The target was a Zn-ribbon domain-containing OB-fold protein from a Nitrososphaerota archaeon, possibly a single domain of it.

Target sequence: MTIKERLTSLRDARTWEDKIPFHYEYTAGEAGERFLRGLIDGKILGARCENCQLTYLPPKMYCTNCFREIASFRDLGLKGRIAALTEAYVDFAGERVEKPYLIAFVTFADAKGGIIQRVTGSKPRIGSRVVARLKPRERRTGAITDILSFVVER

Starting minibinder sequence: RKWKYEVVAPVKIEFDPENFDFDDAIEALMQQLLQLADDDDDEEFMFALMQLLVALLLLANDDGTAKAEVRRSKDDDNKVVFVAAFKMREED

The predicted pose of the binder on its target:
């Protein structure tokens, strides 16, 4: 299965219940596809607006500062920092857990935005340096879940 | 009038005000929802995204009135339903 086939299938459709009072539109397009191909190659790509010298993560098709189409991408590396940290004491089935899931918004140098993912390792806290842990290459499918977690560095 | 819903998720969030932008986190969350693989790994990751969404809604609503949950679709085991609701404070 290729990234193209996965992204165009009915399996790529997500359903939100119509009772949601919060609406948000987001267009990833080719920038999103480029990001997912980057994950297969073990890279976290940001979209670089060369006109404004701004790099966006998640990658965007158009710069929100100058509105030009973005045609450049930058490898941000796998190292980031925890900018927000959430403790969650329930699992997906709704059962209480004794050890909380730690979920972070991880930012990267020279990029606006970040990635949300589980954090593991020794005593995660705001400002901790983390490194993305990816699935082995043979298990990557070009999905955000190719990132297994971020692991705290010292 | 009564509160519509009460936030019941035991979630807690800290953030760096110099490096954290609420809108950036919402954009990341929305894109990541579209990039799921639709398998068992998706369920744990969807859960992580939804816990952060709850935390972000709590930050946006100073009084803690937001509720969000993720569950499987009743009609399709390979779909998830995302539900978010705000409990609005009412005055009689």
């Amino acid at each position: 299965m290729t990234i193209k086939e996965r992204l165009t299938s009915l399996r790529d459709a997500r359903t939100w219940e119509d009772k949601i009072p919060f609406h948000y539109e987001y267009t990833a397009g080719e920038a999103g596809e480029r990001f997912l191909r980057g994950l297969i190659d073990g890279k976290i790509l940001g979209a670089r607006c060369e006109n404004c010298q701004l790099t966006y993560l998640p990658p965007k098709m158009y710069c929100t500062n100058c509105f030009r189409e973005i045609a450049s991408f930058r490898d941000l590396g796998l190292k980031g920092r925890i900018a927000a940290l959430t403790e969650a004491y329930v699992d997906f089935a709704g059962e209480r857990v004794e050890k909380p899931y730690l979920i972070a918004f991880v930012t990267f140098a020279d990029a606006k935005g970040g990635i949300i993912q589980r954090v593991t390792g020794s005593k995660p806290r705001i400002g901790s340096r983390v490194v993305a842990r990816l699935k082995p290459r043979e298990r990557r499918t070009g999905a955000i879940t190719d990132i297994l977690s971020f692991v705290v560095e010292r | 009038r009564k509160w519509k819903y009460e936030v019941v998720a035991p979630v807690k969030i800290e953030f760096d005000p110099e490096n954290f932008d609420f809108d950036d986190a919402i954009e990341a969350l929305m894109q990541q929802l579209l990039q799921l693989a639709d398998d068992d790994d998706d369920e744990e990751f969807m859960f992580a995204l939804m816990q952060l969404l709850v935390a972000l809604l709590l930050l946006a609503n100073d009084d803690g009135t937001a509720k969000a949950e993720v569950r499987r679709s009743k009609d399709d085991d390979n779909k998830v339903v995302f539900v978010a609701a705000f409990k609005m404070r009412e005055e009689d």

Every structure and binding effect described here was computed rather than measured.

## Mutant 1

Four binder replacements, P to Y at position 10, K to R at 12, A to M at 25 and E to R at 43, were together predicted to leave binding about the same. In a loop, Y10 traded contact with target V90 for packing and a hydrogen bond with R96, while R12 added a salt bridge to target E87. M25 reached target I116, and R43 kept the contact with F92. Binder D16 lost its backbone hydrogen bond to target A83, perhaps offsetting these gains. The starting design remained the current lead.

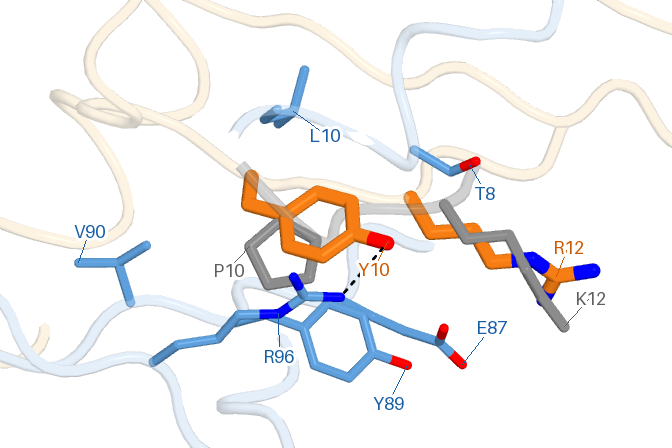
P to Y at position 10 and K to R at 12 near target E87, Y89 and R96, with old side chains gray, new ones orange and target residues blue. The close-ups each come from a single predicted structure, whose polar contacts are dashed; a bond that most other predictions lack is treated as absent in the text.

## Mutant 2

Replacing A with Y at binder loop position 37 was expected to reduce affinity. The alanine had grazed target T141, A143 and T145, whereas the tyrosine found no lasting partner. The binder shifted and its D21 lost a salt bridge to target K112, suggesting that the ring was hard to accommodate. The replacement was dropped.

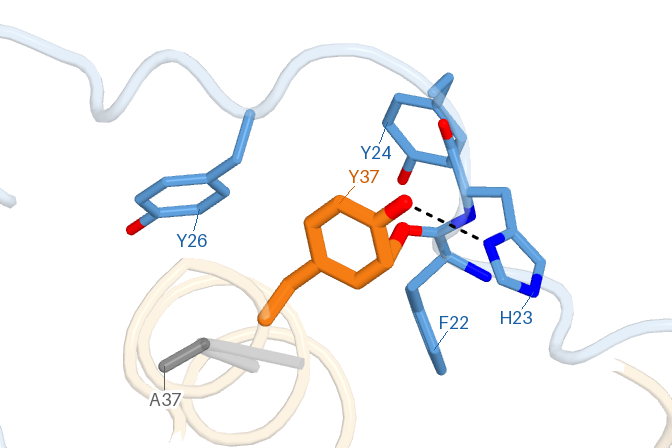
A to Y at position 37, with the old binder superimposed on the new pose, near target F22, H23, Y24 and Y26.

## Mutant 3

The combination of P to S at position 10, E to I at 27, L to F at 34 and Q to E at 35 was predicted to weaken binding greatly. In the binder's first helix, F34 packed against target Y26, but I27 could not keep the salt bridge to K60. In the following loop, E35 lost contact with target F35 and L36 and the backbone hydrogen bond to I144. A charge may suit that nonpolar patch poorly, although no single replacement could be blamed. S10 also lost proline's packing on target Y89 and V90. None was kept.

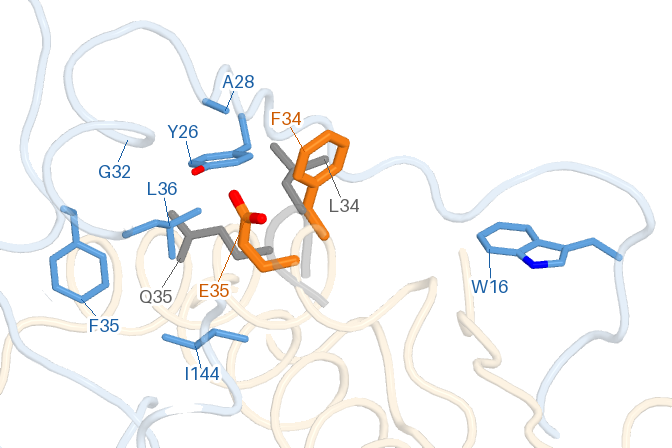
Q to E at position 35 and L to F at 34, with target Y26, F35, L36 and I144.

## Mutant 4

A change from L to M at position 52, in the binder's second helix, was expected to enhance affinity. Leucine had touched target T86 and I116, and methionine extended this to I103 and A104. Its longer, flexible chain probably fitted the hydrophobic strand surface better. This mutant became the current lead.

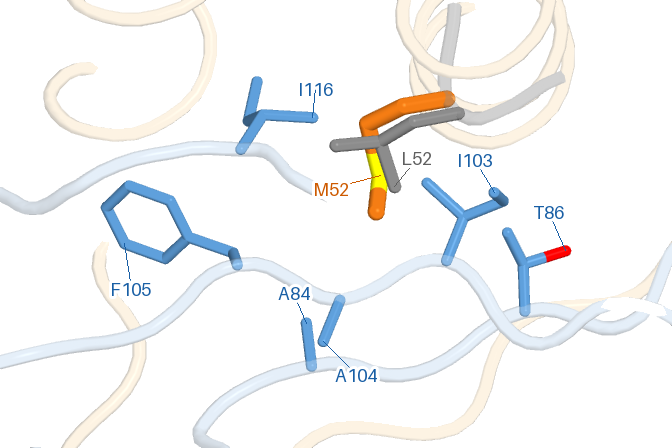
L to M at position 52, with target T86, I103, A104 and I116.

## Mutant 5

Together, M to Q at position 30, A to I at 48, V to N at 54 and M to F at 88 were predicted to strengthen binding. In the second helix, I48 kept alanine's contact with target I103 and also reached Q117, plausibly filling spare room. Q30 largely gave up methionine's packing on target F22 and Y24, while N54 and F88 made no persistent contacts. The benefit could not be assigned to any one replacement, and all four entered the current lead.

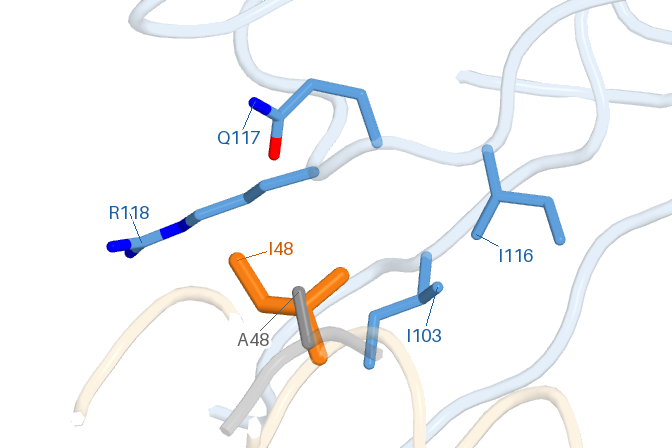
A to I at position 48, with target I103, I116, Q117 and R118.

## Mutant 6

With A to V at position 28, in the first helix, predicted affinity hardly changed. Alanine had touched only target P58, and valine added F105 and the stretch from G113 to I116. However, the binder moved and lost the salt bridge from its D21 to target K112, which may have cancelled the extra packing. The current lead was retained.

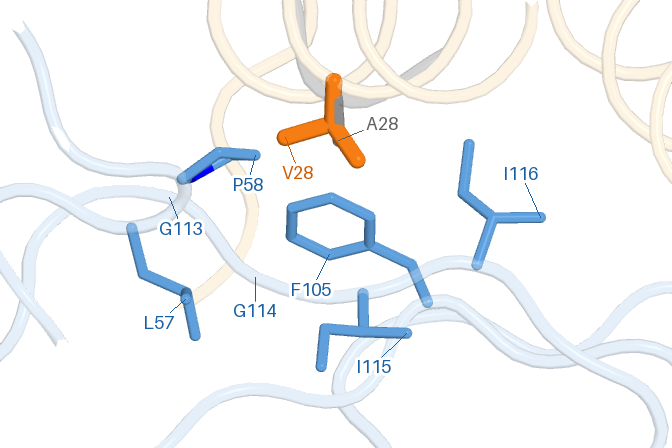
A to V at position 28, with target P58, F105 and G113 to I116.

## Mutant 7

Replacing Q with K at position 32, also in the first helix, was expected to reduce affinity sharply. Glutamine had hydrogen-bonded to the backbone of target I116 while lying against I115, I116 and I144. Lysine kept the bond but packed only against I144. A neutral amide probably suited these isoleucines better than a charged group, which is costly to remove from water. Q32 stayed.

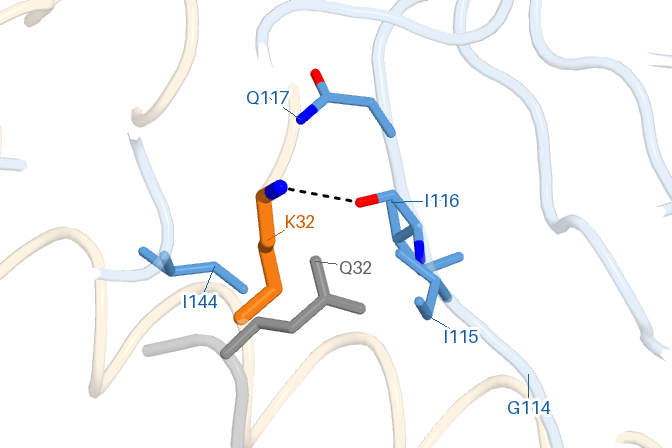
Q to K at position 32, with target I115, I116 and I144.

## Mutant 8

E to M at binder loop position 6 was predicted to have little effect on binding. Neither side chain engaged the target consistently, so the added hydrophobicity apparently had nothing to act on. It was not carried forward.

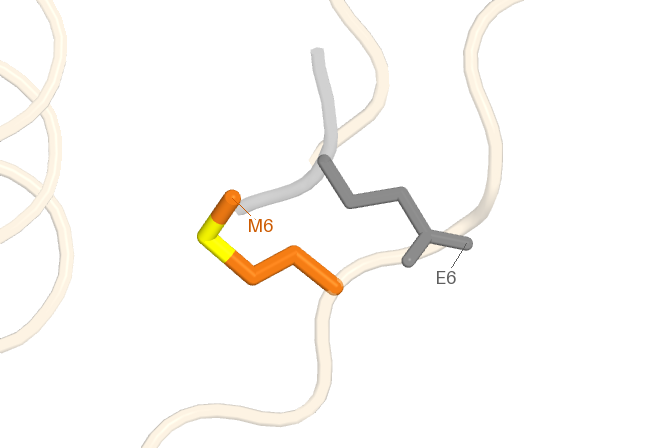
E to M at position 6, with the old binder superimposed on the new pose and no target residue near enough to show.

## Mutant 9

E to P at position 44, early in the second helix, was predicted to strengthen binding. Glutamate's salt bridge with target R118 gave way to proline packing against F92. Proline is often tolerated in the first turn of a helix, and its nonpolar ring may have gained more from the aromatic neighbour than the ion pair had supplied. This mutant became the current lead.

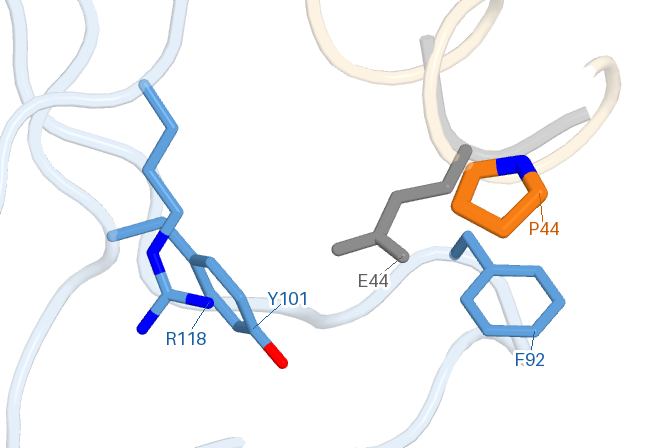
E to P at position 44, with target F92, Y101 and R118.

## Mutant 10

A mutant carrying I to V at position 26, L to Y at 29, D to Y at 41 and R to W at 71 was expected to reduce affinity. In the first helix, Y29 only brushed target I116, against which leucine had packed. In the second, Y41 lost aspartate's salt bridge to target K135 and its contact with T145. Positions 26 and 71 had no stable partners before or after. Either tyrosine might have been responsible, and the set was discarded.

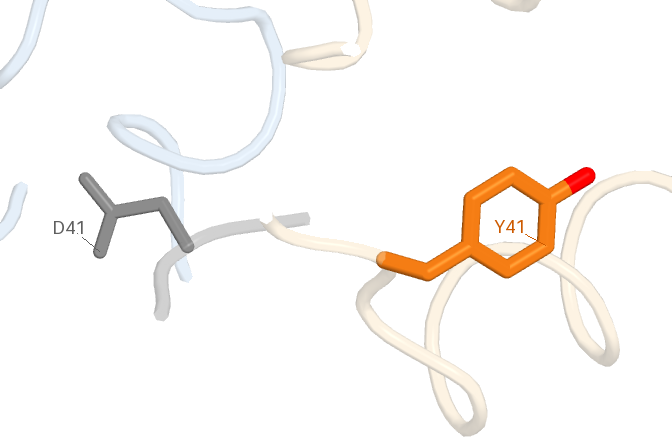
D to Y at position 41, with the old binder superimposed on the new pose and no target residue near enough to show.

## Mutant 11

Predicted binding was essentially unchanged by I to M at binder loop position 13. A glancing contact with target A84 and L85 became packing against T86, apparently an even exchange. The current lead kept isoleucine.

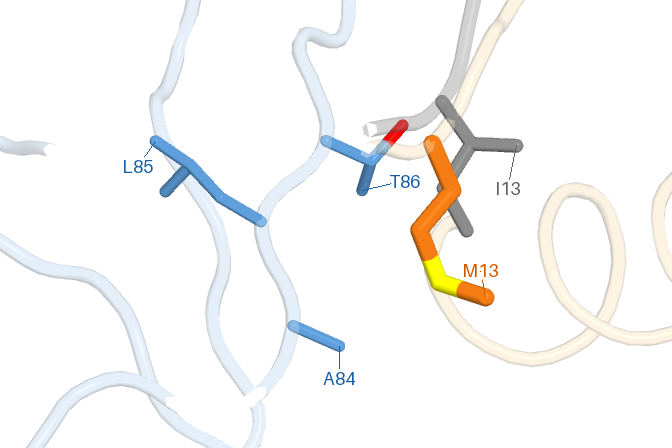
I to M at position 13, with target A84, L85 and T86.

## Mutant 12

On its own, A to M at position 25, in the first helix, was predicted to weaken binding. Methionine kept alanine's contact with target F105 and added I116, but binder Q32 lost its packing on target I115. Crowding may have displaced the helix, a cost that other replacements or the different background could have masked in mutant 1. Alanine was retained.

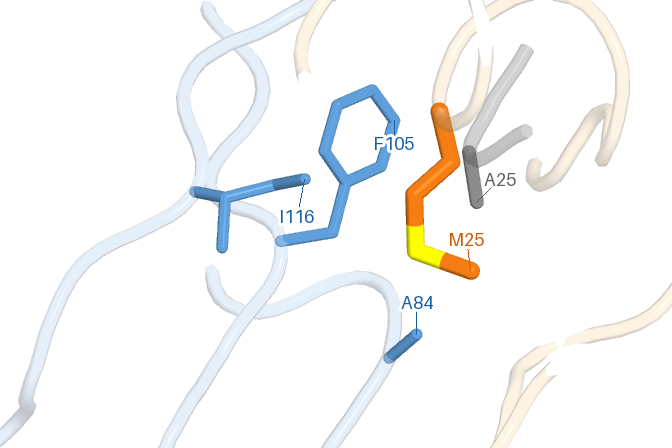
A to M at position 25, with target A84, F105 and I116.

## Mutant 13

Changing A to F at loop position 37 was expected to reduce affinity. Like tyrosine, phenylalanine lost the light contact with target T141, A143 and T145 and found no substitute. Nearby binder Q35 also lost its backbone hydrogen bond to target I144. The two results pointed to ring bulk, rather than tyrosine's hydroxyl, as the likely problem. The current lead stood.

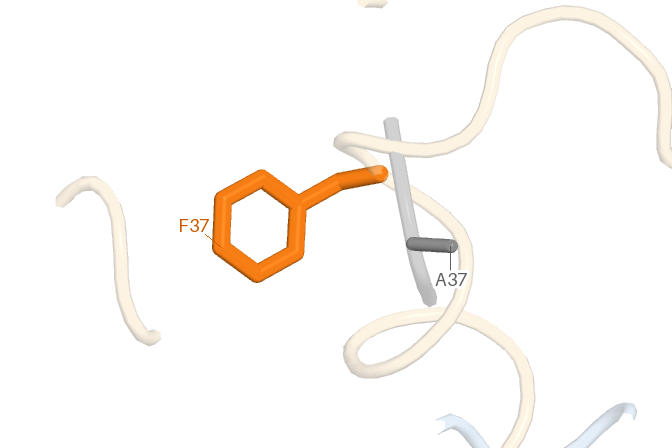
A to F at position 37, with the old binder superimposed on the new pose and no target residue near enough to show.

## Mutant 14

F to Y at binder loop position 88 left expected affinity much as it was. In the current lead, phenylalanine had come to rest against target R11, whereas tyrosine only skimmed T15. The contact with R11 therefore seemed to matter little. F88 was kept.

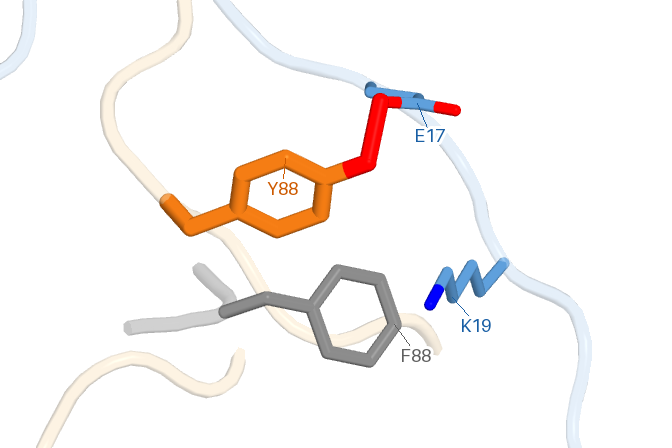
F to Y at position 88, with the old binder superimposed on the new pose, near target E17 and K19.

## Mutant 15

The replacements N to H at position 19, F to G at 20, Q to H at 32 and K to E at 74 were together predicted to weaken binding severely. No reliable pose emerged, so the new contacts were unknown. Glycine removed a loop side chain that had covered target A83, A84 and F105, and histidine replaced the amide bonded to the backbone of I116. These were likelier causes than positions 19 and 74, which had made little or no contact. None was adopted.

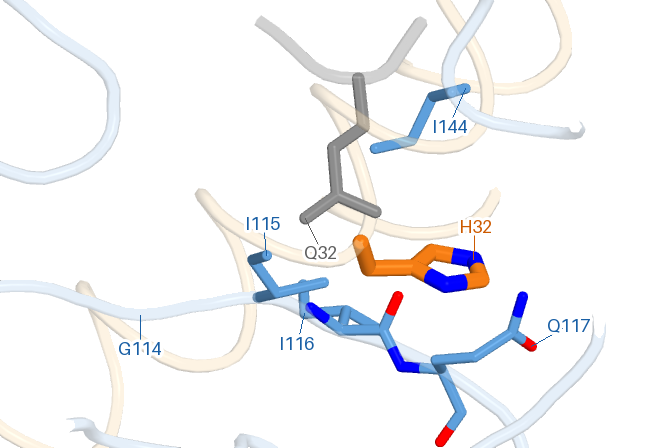
Q to H at position 32, with the mutant superimposed on the earlier design's pose, near target I115, I116 and I144.

## What the predictions favored

The best design was mutant 9, which had a confidently modelled interface and was predicted to bind far more strongly than the starting design. It carried M to Q at position 30, E to P at 44, A to I at 48, L to M at 52, V to N at 54 and M to F at 88.

Final sequence: RKWKYEVVAPVKIEFDPENFDFDDAIEALQQQLLQLADDDDDEPFMFILMQMLNALLLLANDDGTAKAEVRRSKDDDNKVVFVAAFKFREED

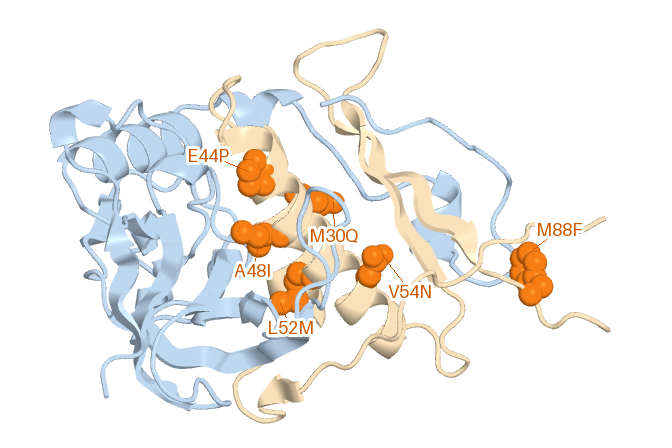
The final complex, with the target pale blue, the binder pale orange and side chains that differ from the start as orange spheres.

The predictions favored nonpolar side chains along the binder's second helix: proline at 44 against target F92, methionine at 52 against I103, A104 and I116, and possibly isoleucine at 48. Binder F45, F47 and L49 completed this face, though they were never varied.

Elsewhere, the clearest preference was for neutral glutamine at 32, bonded to the backbone of target I116. Evidence from combined replacements also supported keeping an aromatic ring at 20, leucine at 29, glutamine at 35, and acids at 27 and 41 opposite target K60 and K135. Backbone hydrogen bonds from binder E14 and D16 to target L85 and A83 held the strand edge.

The changes to avoid were lysine at 32, aromatic rings at 37 and methionine at 25. Touching more target residues did not by itself enhance predicted affinity, particularly where the added bulk seemed to disturb existing contacts.